# An antibody Fv against a helical face of a Streptomyces IS3 family transposase

The surface covered by the binder was one face of a helix in a Streptomyces IS3 family transposase, together with the following loop and part of a neighboring helix. Small alanines and a glutamine lay at one end, and acidic and basic side chains were interspersed along the rest. All structures and binding outcomes described here are computational predictions, not experimental measurements.

Target sequence: MNRFQFVADHARRFGVKRLRQVLGIARSSFYYWCRTAPLRAARQAADAQLAAKIREVHRDSDGTYGVPRITAELCGNGQQVNHKRVARLMRSIGLAGLRLRKRHRTTSRTRLR

Starting Fv: VH: EVQLQQSGPELVKPGASVKMSCKASGYTFTNHLMHWVKQKPGQGLEWIGYINPKNGKTKYNEKFKGKATLTSDKSSSTAYMELSSLTSEDSAVYYCARAPSLGYWGQGTLVTVSA VL: DIVMTQSPATLSVTPGDRVSLSCRASQSVDLYLHWYRQKSHESPRLLIKYATELESGIPSRFSGSGSGSDFTLSINSVEPEDVGVYYCQNDYTKTLTFGSGTKLEIK

In silico complex, binder last:
């Protein structure tokens, strides 16, 4: 939770001005943050929807699809998304494709007993 | 366009087996799981299981383990379900449906088990 | 297993009515909740996916809301062609489950 959200969450009890001063937040910065809250909420909802689709495509591939294949699948179904956004969302929900997951011999390939 | 064409109705006796098909077209068959769903007359939908056509892996609803066997044939883009040891409780319409979010369904295969 | 509970079991309406169908999960299914309509003698048809997303080709009078464990399908002006049974379905886990259905009929 960031400093702006903390002020908004506790403003009723402690007052916006007091919290802003304690946390070092300019009035204009806090006002701008409050004014843009609907846009941030809409972005968060869109990201949640896309992450759900990514998780389902990944699960259906038995975890083998990485960013390029998931992006291709989503775009083939009419989703407007680029690979950078897919990569970011996959990282945020802890998913990776087969090529990125640990391989049995990757770290030991250069050394035999 | 995506299409799932299922085999025709079956009238079978108790104790027999039946194998039905679901032929897929309009997409890359191996890229999507194929689910199977049972619906007894006048009743709701019951998930049977899925097959991954890419590697043949299956997952079954516990209720259908030993009853249903899912297979597929990549070369014909066809998924199959075999039901064994049929009883009157197996009389139903059986659907295939493509993942994710089951946006595409076959027309259903009616199985009637009658003495 | 996640139990999906739908209510009411039957809903009798007049064309033009606004209706809401309830689906509750026994535990959170996040956004992994889908709605289907099945007309008599037809295959189920996907209406809403991921709780709120209208499937392509579905009329805008249909909408979905909710997340977690409490979901609603709304029809803002029922038409005669909307007669059928409505199912919710979760795929939050590898095991899919359907609700028992809500039958929508015209008075």
């Amino acid at each position: 939770m960031n400093r702006f959200q903390f002020v908004a969450d506790h403003a009723r009890r402690f007052g916006v001005k007091r919290l802003r001063q304690v946390l070092g937040i300019a009035r204009s910065s806090f006002y701008y943050w409050c004014r843009t809250a609907p846009l941030r909420a809409a972005r968060q909802a869109a990201d949640a929807q896309l992450a759900a689709k990514i998780r389902e495509v990944h699960r259906d591939s038995d975890g083998t699809y990485g960013v390029p294949r998931i992006t291709a699948e989503l775009c083939g179904n009419g989703q407007q998304v680029n690979h950078k956004r897919v990569a970011r969302l996959m990282r945020s929900i802890g998913l990776a494709g087969l090529r990125l997951r640990k391989r049995h011999r990757t770290t030991s390939r250069t050394r035999l007993r | 366009e995506v299409q799932l064409q299922q085999s025709g109705p079956e009238l079978v006796k108790p104790g027999a087996s039946v194998k039905m098909s679901c032929k897929a077209s309009g997409y890359t068959f191996t890229n999507h799981l194929m689910h199977w769903v049972k619906q007894k007359p006048g009743q709701g939908l019951e998930w049977i299981g899925y097959i991954n056509p890419k590697n043949g892996k299956t997952k079954y609803n516990e209720k259908f383990k030993g009853k249903a066997t899912l297979t597929s044939d990549k070369s014909s883009s066809t998924a199959y379900m075999e039901l064994s040891s049929l009883t009157s409780e197996d009389s139903a319409v059986y659907y295939c449906a493509r993942a994710p979010s089951l946006g595409y369904w076959g027309q259903g295969t009616l199985v009637t088990v009658s003495a | 297993d996640i139990v999906m509970t739908q209510s009411p079991a039957t809903l009798s309406v007049t064309p033009g009515d606004r209706v809401s169908l309830s689906c509750r999960a026994s535990q959170s299914v996040d956004l992994y909740l889908h709605w289907y309509r099945q007309k008599s003698h037809e295959s189920p048809r996907l209406l809403i996916k991921y709780a709120t997303e209208l499937e392509s080709g579905i009329p805008s009078r249909f909408s979905g809301s909710g997340s977690g464990s409490d979901f609603t399908l709304s029809i803002n002006s029922v038409e005669p062609e909307d007669v059928g049974v409505y199912y919710c379905q979760n795929d939050y886990t590898k095991t899919l489950t359907f609700g028992s259905g809500t039958k929508l009929e015209i008075k």

Numbering is sequential along each chain. Binder residues are marked VH or VL, and unmarked residues belong to the target. Each step was compared with the working design, the best obtained up to then.

## The VL loops along the helix

In step 1, phenylalanine in place of VL Tyr32 was strongly disfavored by the calculation. The CDR-L1 tyrosine had rested against Ala52 and Arg55 and hydrogen-bonded to the arginine, whereas the variant had no reliable bound position. Only the hydroxyl was removed, suggesting that this ring needed a polar group.

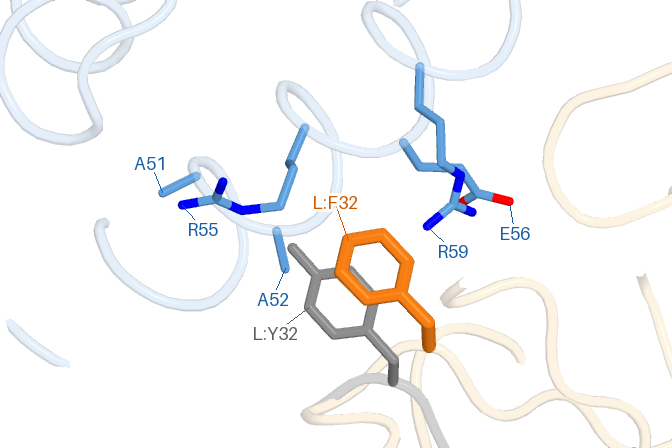
Phenylalanine in place of VL Tyr32 near Ala52, Arg55 and Glu56, with the old side chain gray, the new one orange and target residues blue. Throughout, dashed lines are the polar contacts of just the one model drawn; some don't hold up in repeat predictions, and the text doesn't count them.

Step 2 put serine in place of VL Asp91, in CDR-L3, and gave a large predicted loss. The aspartate had sat near the like-charged Glu56, with its backbone hydrogen-bonded to Arg59. Serine should have eased the repulsion and could offer the same backbone, so these contacts did not explain why the complex became uncertain.

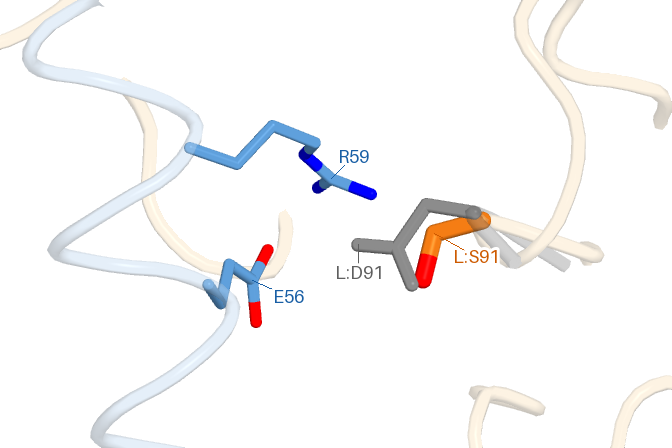
Serine in place of VL Asp91, overlaid on the earlier pose beside Glu56 and Arg59.

With serine in place of VL Leu31, step 3 ranked far lower. This CDR-L1 leucine had covered Ala48 and Gln49, and no dependable complex emerged without it. A short polar side chain probably could not replace that nonpolar cover.

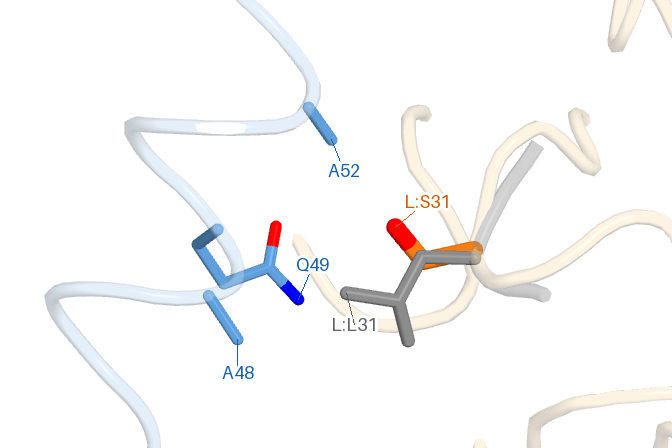
Serine in place of VL Leu31, overlaid on the earlier pose near Ala48, Gln49 and Ala52.

## Both chains, from Ala48 to Asp62

Step 4 combined phenylalanine in place of VH Leu33 with serine in place of VL Asp91, and was predicted to bind much more weakly. The CDR-H1 leucine had lain against Asp60, but the variant could not be placed with confidence. Because the serine alone had done the same, the effect of phenylalanine remained unknown.

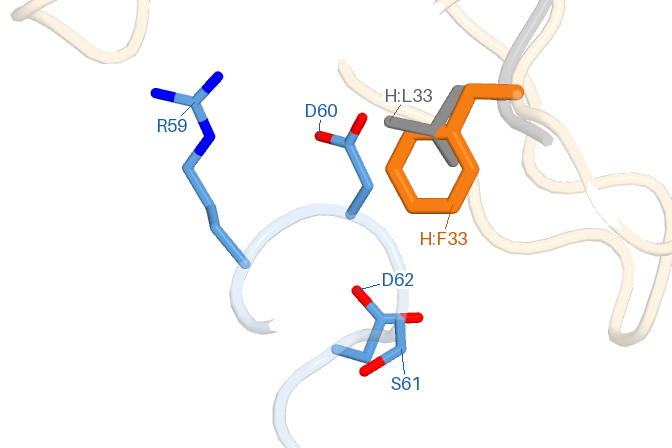
Phenylalanine in place of VH Leu33, overlaid on the earlier pose near Arg59, Asp60 and Asp62.

Tyrosine in place of VH Leu33 and tryptophan in place of VL Tyr50, in step 5, together ranked far lower. VL Tyr50, in CDR-L2, had spanned Ala52, Lys53 and Glu56, hydrogen-bonding to Glu56 and, through its backbone, to Gln49. The new binding arrangement was unresolved. Either larger side chain might have crowded the interface.

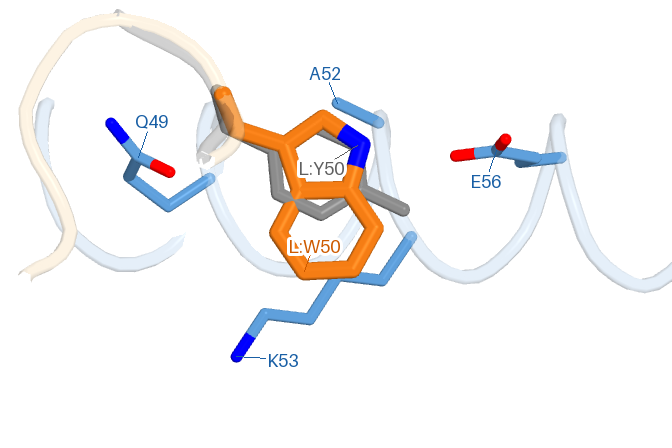
Tryptophan in place of VL Tyr50, overlaid on the earlier pose with Gln49, Ala52, Lys53 and Glu56.

Step 6, phenylalanine in place of VL Leu31, brought a large predicted loss. The leucine's fit against Ala48 and Gln49 gave way to an uncertain pose. With serine also disfavored, the site appeared to require a particular size and shape as well as hydrophobicity.

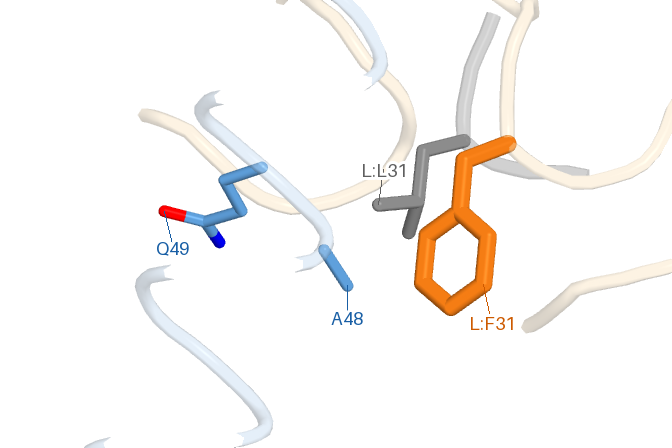
Phenylalanine in place of VL Leu31 beside Ala48 and Gln49.

In step 7, serine in place of VH Asn55 with tryptophan in place of VH Ala99 was predicted to bind far worse. The CDR-H2 asparagine had hydrogen-bonded to Asp62, while the CDR-H3 alanine had only grazed Asp60. No convincing complex remained. A lost bond or the indole's bulk could have been responsible, and the starting sequence was still the working design.

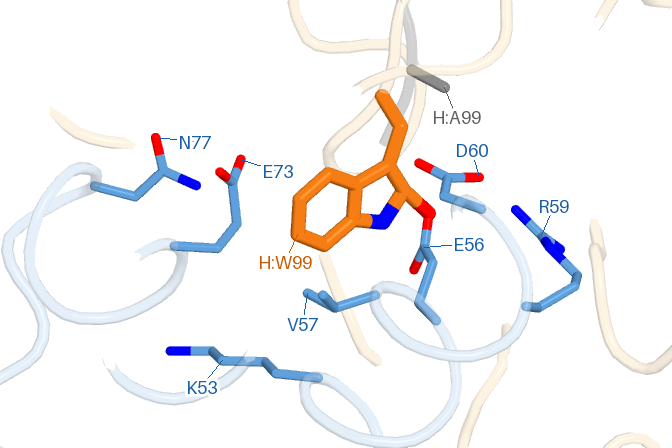
Tryptophan in place of VH Ala99 among target residues including Glu56, Val57, Asp60 and Glu73.

## The CDR3 loops near Glu56 and Arg59

Asparagine in place of VL Asp91 left the ranking essentially unchanged in step 8. The amide replaced the repulsion from Glu56 with a hydrogen bond and kept the backbone bond to Arg59, while VL Tyr32 gained a bond to the Ala52 backbone. Set against serine, this suggested that an aspartate-like shape mattered more than charge. The mutation was not retained.

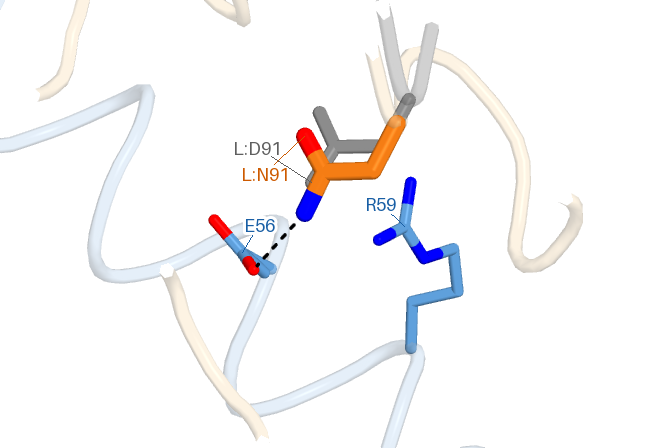
Asparagine in place of VL Asp91 with Glu56 and Arg59.

Step 9 introduced tyrosine in place of VH Ser101, in CDR-H3, and was favored by the calculation. Serine had brushed Glu56, and tyrosine reached both Glu56 and Asn77, though only lightly. Elsewhere, VL Tyr32 bonded to the Ala52 backbone and VL Lys94 formed a salt bridge with Asp62. The benefit may therefore have been indirect. This variant became the working design.

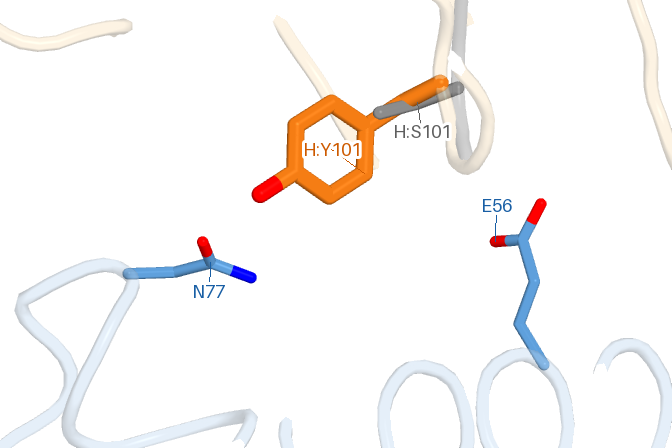
Tyrosine in place of VH Ser101 near Glu56 and Asn77.

Tyrosine in place of VL Lys94, in step 10, was strongly disfavored by the calculation. Besides pairing with Asp62, this CDR-L3 lysine had lain along Arg59 and hydrogen-bonded to its backbone. The variant had no trustworthy pose, plausibly because a rigid neutral ring could supply neither the charge nor the flexible reach.

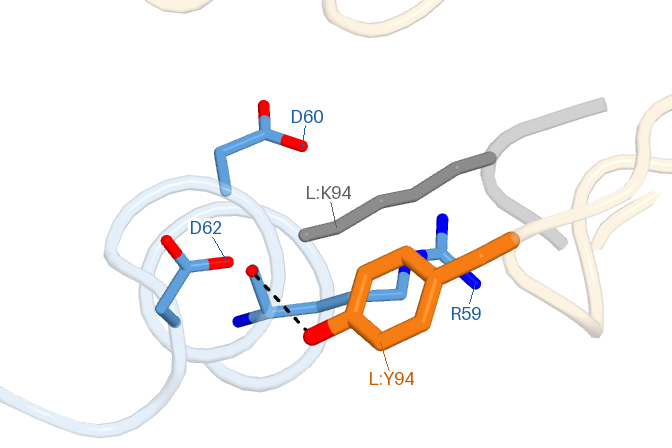
Tyrosine in place of VL Lys94 near Arg59, Asp60 and Asp62.

## The VL surface from Gln49 to Arg59

Step 11 paired histidine in place of VL Tyr32 with isoleucine in place of VL Tyr50, for a predicted gain. VL Tyr32 had contacted Ala52 and bonded to its backbone; histidine lay against Ala52, Arg55 and Glu56 and hydrogen-bonded to Glu56. Isoleucine gave up the tyrosine's bond to Glu56, but kept the backbone bond to Gln49 and extended the packing to that residue.

The smaller pair may have let the helix settle closer, although neither mutation could be credited alone. VH His32 and the VH Leu33 backbone gained bonds to Asp60, while VL Leu31 lost contact with Gln49 and VL Lys94 lost its salt bridge. Both mutations were carried forward.

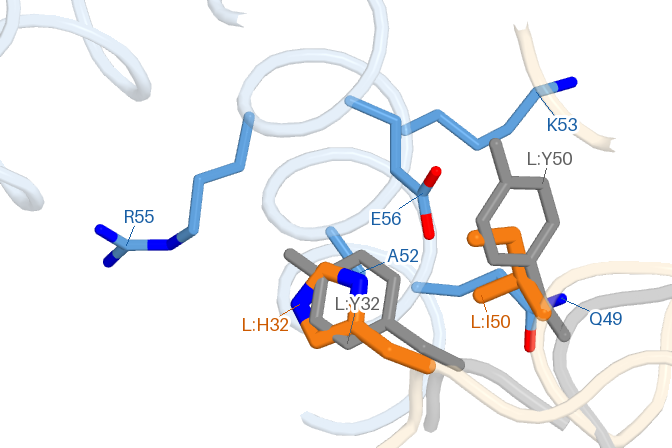
Histidine in place of VL Tyr32 and isoleucine in place of VL Tyr50, with Gln49, Ala52, Lys53, Arg55 and Glu56.

In step 12, glutamine in place of VL Thr93 made no appreciable predicted difference. Both residues bonded to Arg59 through their backbone, which probably made the side chain at this CDR-L3 position secondary. Threonine was kept.

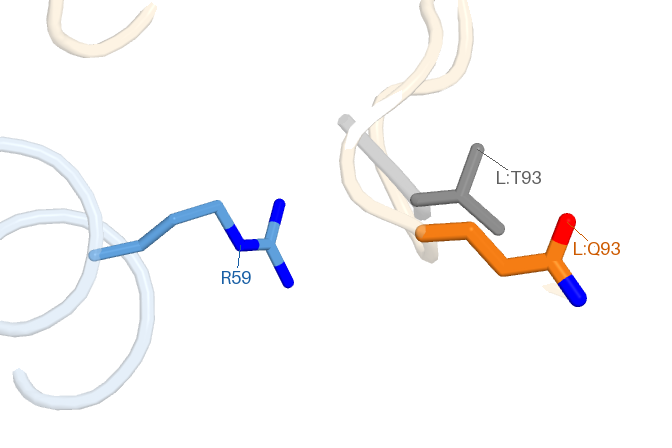
Glutamine in place of VL Thr93 beside Arg59.

Serine in place of VL Thr52, step 13, ranked level with the working design and was not adopted. The hydrogen bond from this CDR-L2 position to Gln49 persisted, suggesting that the methyl group added little. VH Lys54 also moved away from the like-charged Arg69, without evident benefit.

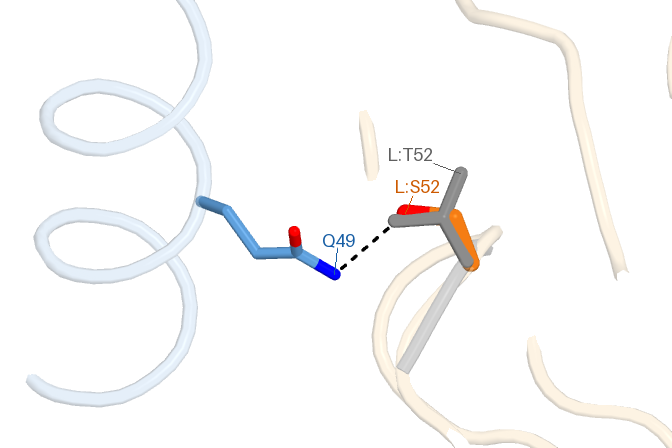
Serine in place of VL Thr52 beside Gln49.

Step 14 joined lysine in place of VH Ala99 to asparagine in place of VL Asp91, and was predicted to bind about equally well. Lysine made fuller contact with Asp60 but no salt bridge, and asparagine again bonded to Glu56. VH Asn52 gained a bond to Asp62, and VL Lys49 drew away from the like-charged Lys53. However, VL Glu53 stopped packing against Lys53 and VL Thr93 lost its bond to Arg59. These changes may have canceled out, and neither mutation was kept.

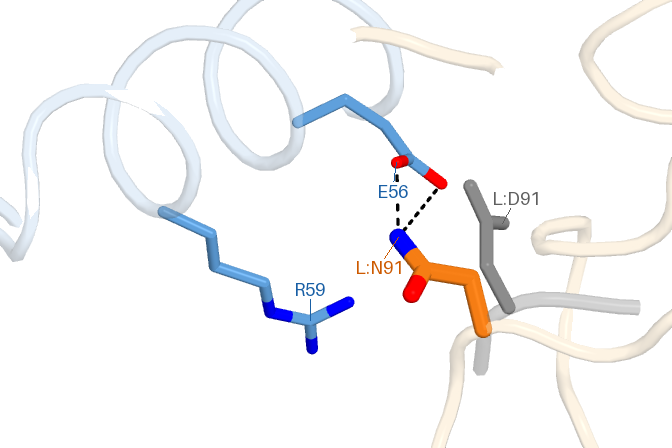
Asparagine in place of VL Asp91 next to Glu56 and Arg59.

With tyrosine in place of VL Ile50 and asparagine in place of VL Asp91, step 15 ranked far lower. The isoleucine had covered the helix from Gln49 to Glu56, and the variant's placement was unreliable. Asparagine had been tolerated earlier, so the restored tyrosine was the likelier cause, perhaps fitting poorly alongside VL His32. The pairing left this unproven.

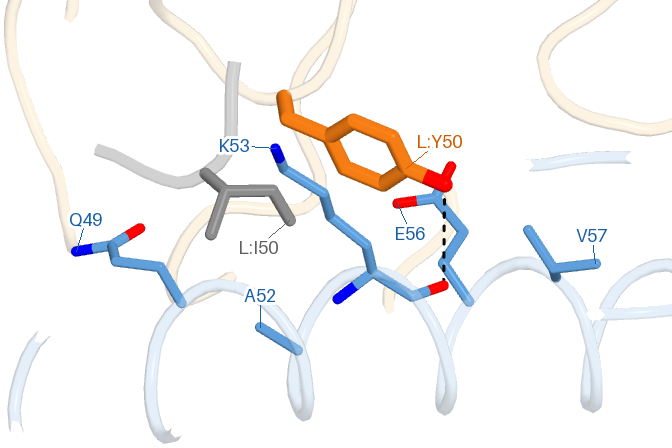
Tyrosine in place of VL Ile50 near Gln49, Ala52, Lys53 and Glu56.

## Charged patches at Asp62, Lys53 and Glu56

Step 16, lysine in place of VH Leu33, was predicted to bind more tightly. Lysine preserved the leucine's packing and backbone bond with Asp60, and added a hydrogen bond to the Arg59 backbone and a salt bridge to Asp62. A slender chain with a positive tip appeared to suit this acidic stretch. VH Lys57 lost its own salt bridge to Asp62, while VH Asn52 gained a hydrogen bond there. The mutation entered the working design.

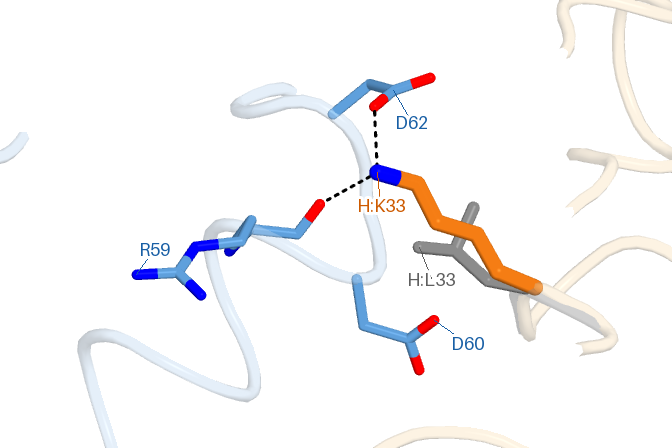
Lysine in place of VH Leu33 with Arg59, Asp60 and Asp62.

Tryptophan in place of VL Glu53 gave a large predicted loss in step 17. The CDR-L2 glutamate had formed a salt bridge with Lys53. The indole spread over Gln49, Leu50, Lys53 and Gln79, but that bridge disappeared, as did the backbone bond from VL Ile50 to Gln49. Broader packing apparently did not compensate for these polar contacts.

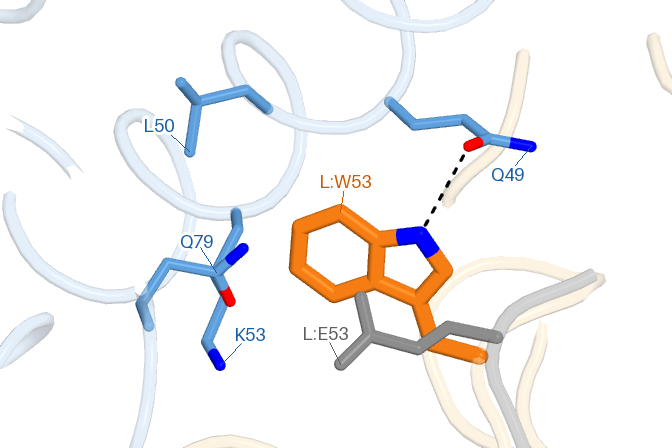
Tryptophan in place of VL Glu53 among Gln49, Leu50, Lys53 and Gln79.

In step 18, glycine in place of VH Asn55 with glutamine in place of VH Tyr101 was neutral in the calculation. The asparagine had by then only skimmed Asp62, and glycine made no lasting contact. Glutamine lay against Glu56, as tyrosine had, and added a hydrogen bond. VH His32 gained a bond to Glu73, but VH Lys54 approached the like-charged Arg69, possibly offsetting the gains. Neither mutation was retained.

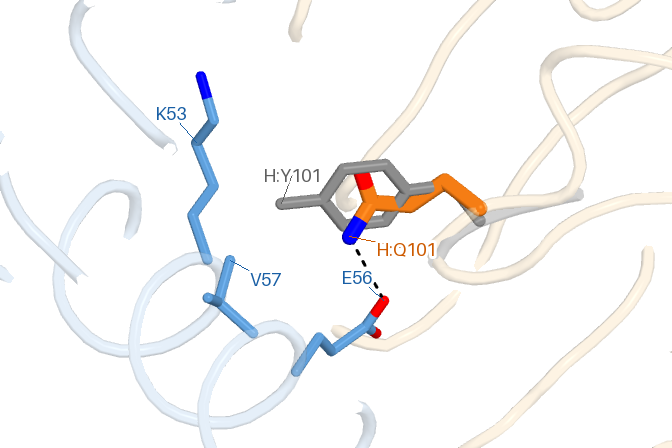
Glutamine in place of VH Tyr101 near Lys53, Glu56 and Val57.

## The whole interface

The best design came from step 16 and carried VH Lys33, VH Tyr101, VL His32 and VL Ile50. It was predicted to bind far better than the starting Fv, with moderate confidence in the modeled interface.

Final Fv: VH: EVQLQQSGPELVKPGASVKMSCKASGYTFTNHKMHWVKQKPGQGLEWIGYINPKNGKTKYNEKFKGKATLTSDKSSSTAYMELSSLTSEDSAVYYCARAPYLGYWGQGTLVTVSA VL: DIVMTQSPATLSVTPGDRVSLSCRASQSVDLHLHWYRQKSHESPRLLIKIATELESGIPSRFSGSGSGSDFTLSINSVEPEDVGVYYCQNDYTKTLTFGSGTKLEIK

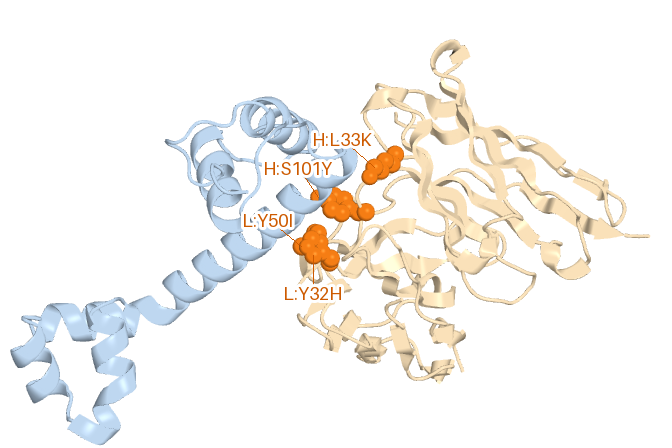
The final complex, with the target pale blue, the binder pale orange and side chains that differ from the start as orange spheres.

Along the helix, the predictions favored medium-sized aliphatic residues at VL 31 and VL 50, the latter in combination with histidine at VL 32 facing Glu56. They also favored glutamate at VL 53 opposite Lys53, and accepted either threonine or serine at VL 52 beside Gln49. Arg59 was held by the CDR-L3 backbone, with aspartate or asparagine suitable at VL 91. At the acidic end, lysine at VH 33 was preferred, supported by VH His32 at Asp60 and VH Asn52 at Asp62. Tyrosine outranked serine at VH 101.

The calculations argued against serine at VL 31 or VL 91, phenylalanine at VL 31 or VL 32, and aromatic replacements for VL Glu53 or VL Lys94. Large rings at VH 33, VH 99 and VL 50 were suspect, but were introduced only alongside other mutations. Overall, the predictions favored compact packing on the helix and complementary charges at either end over added bulk.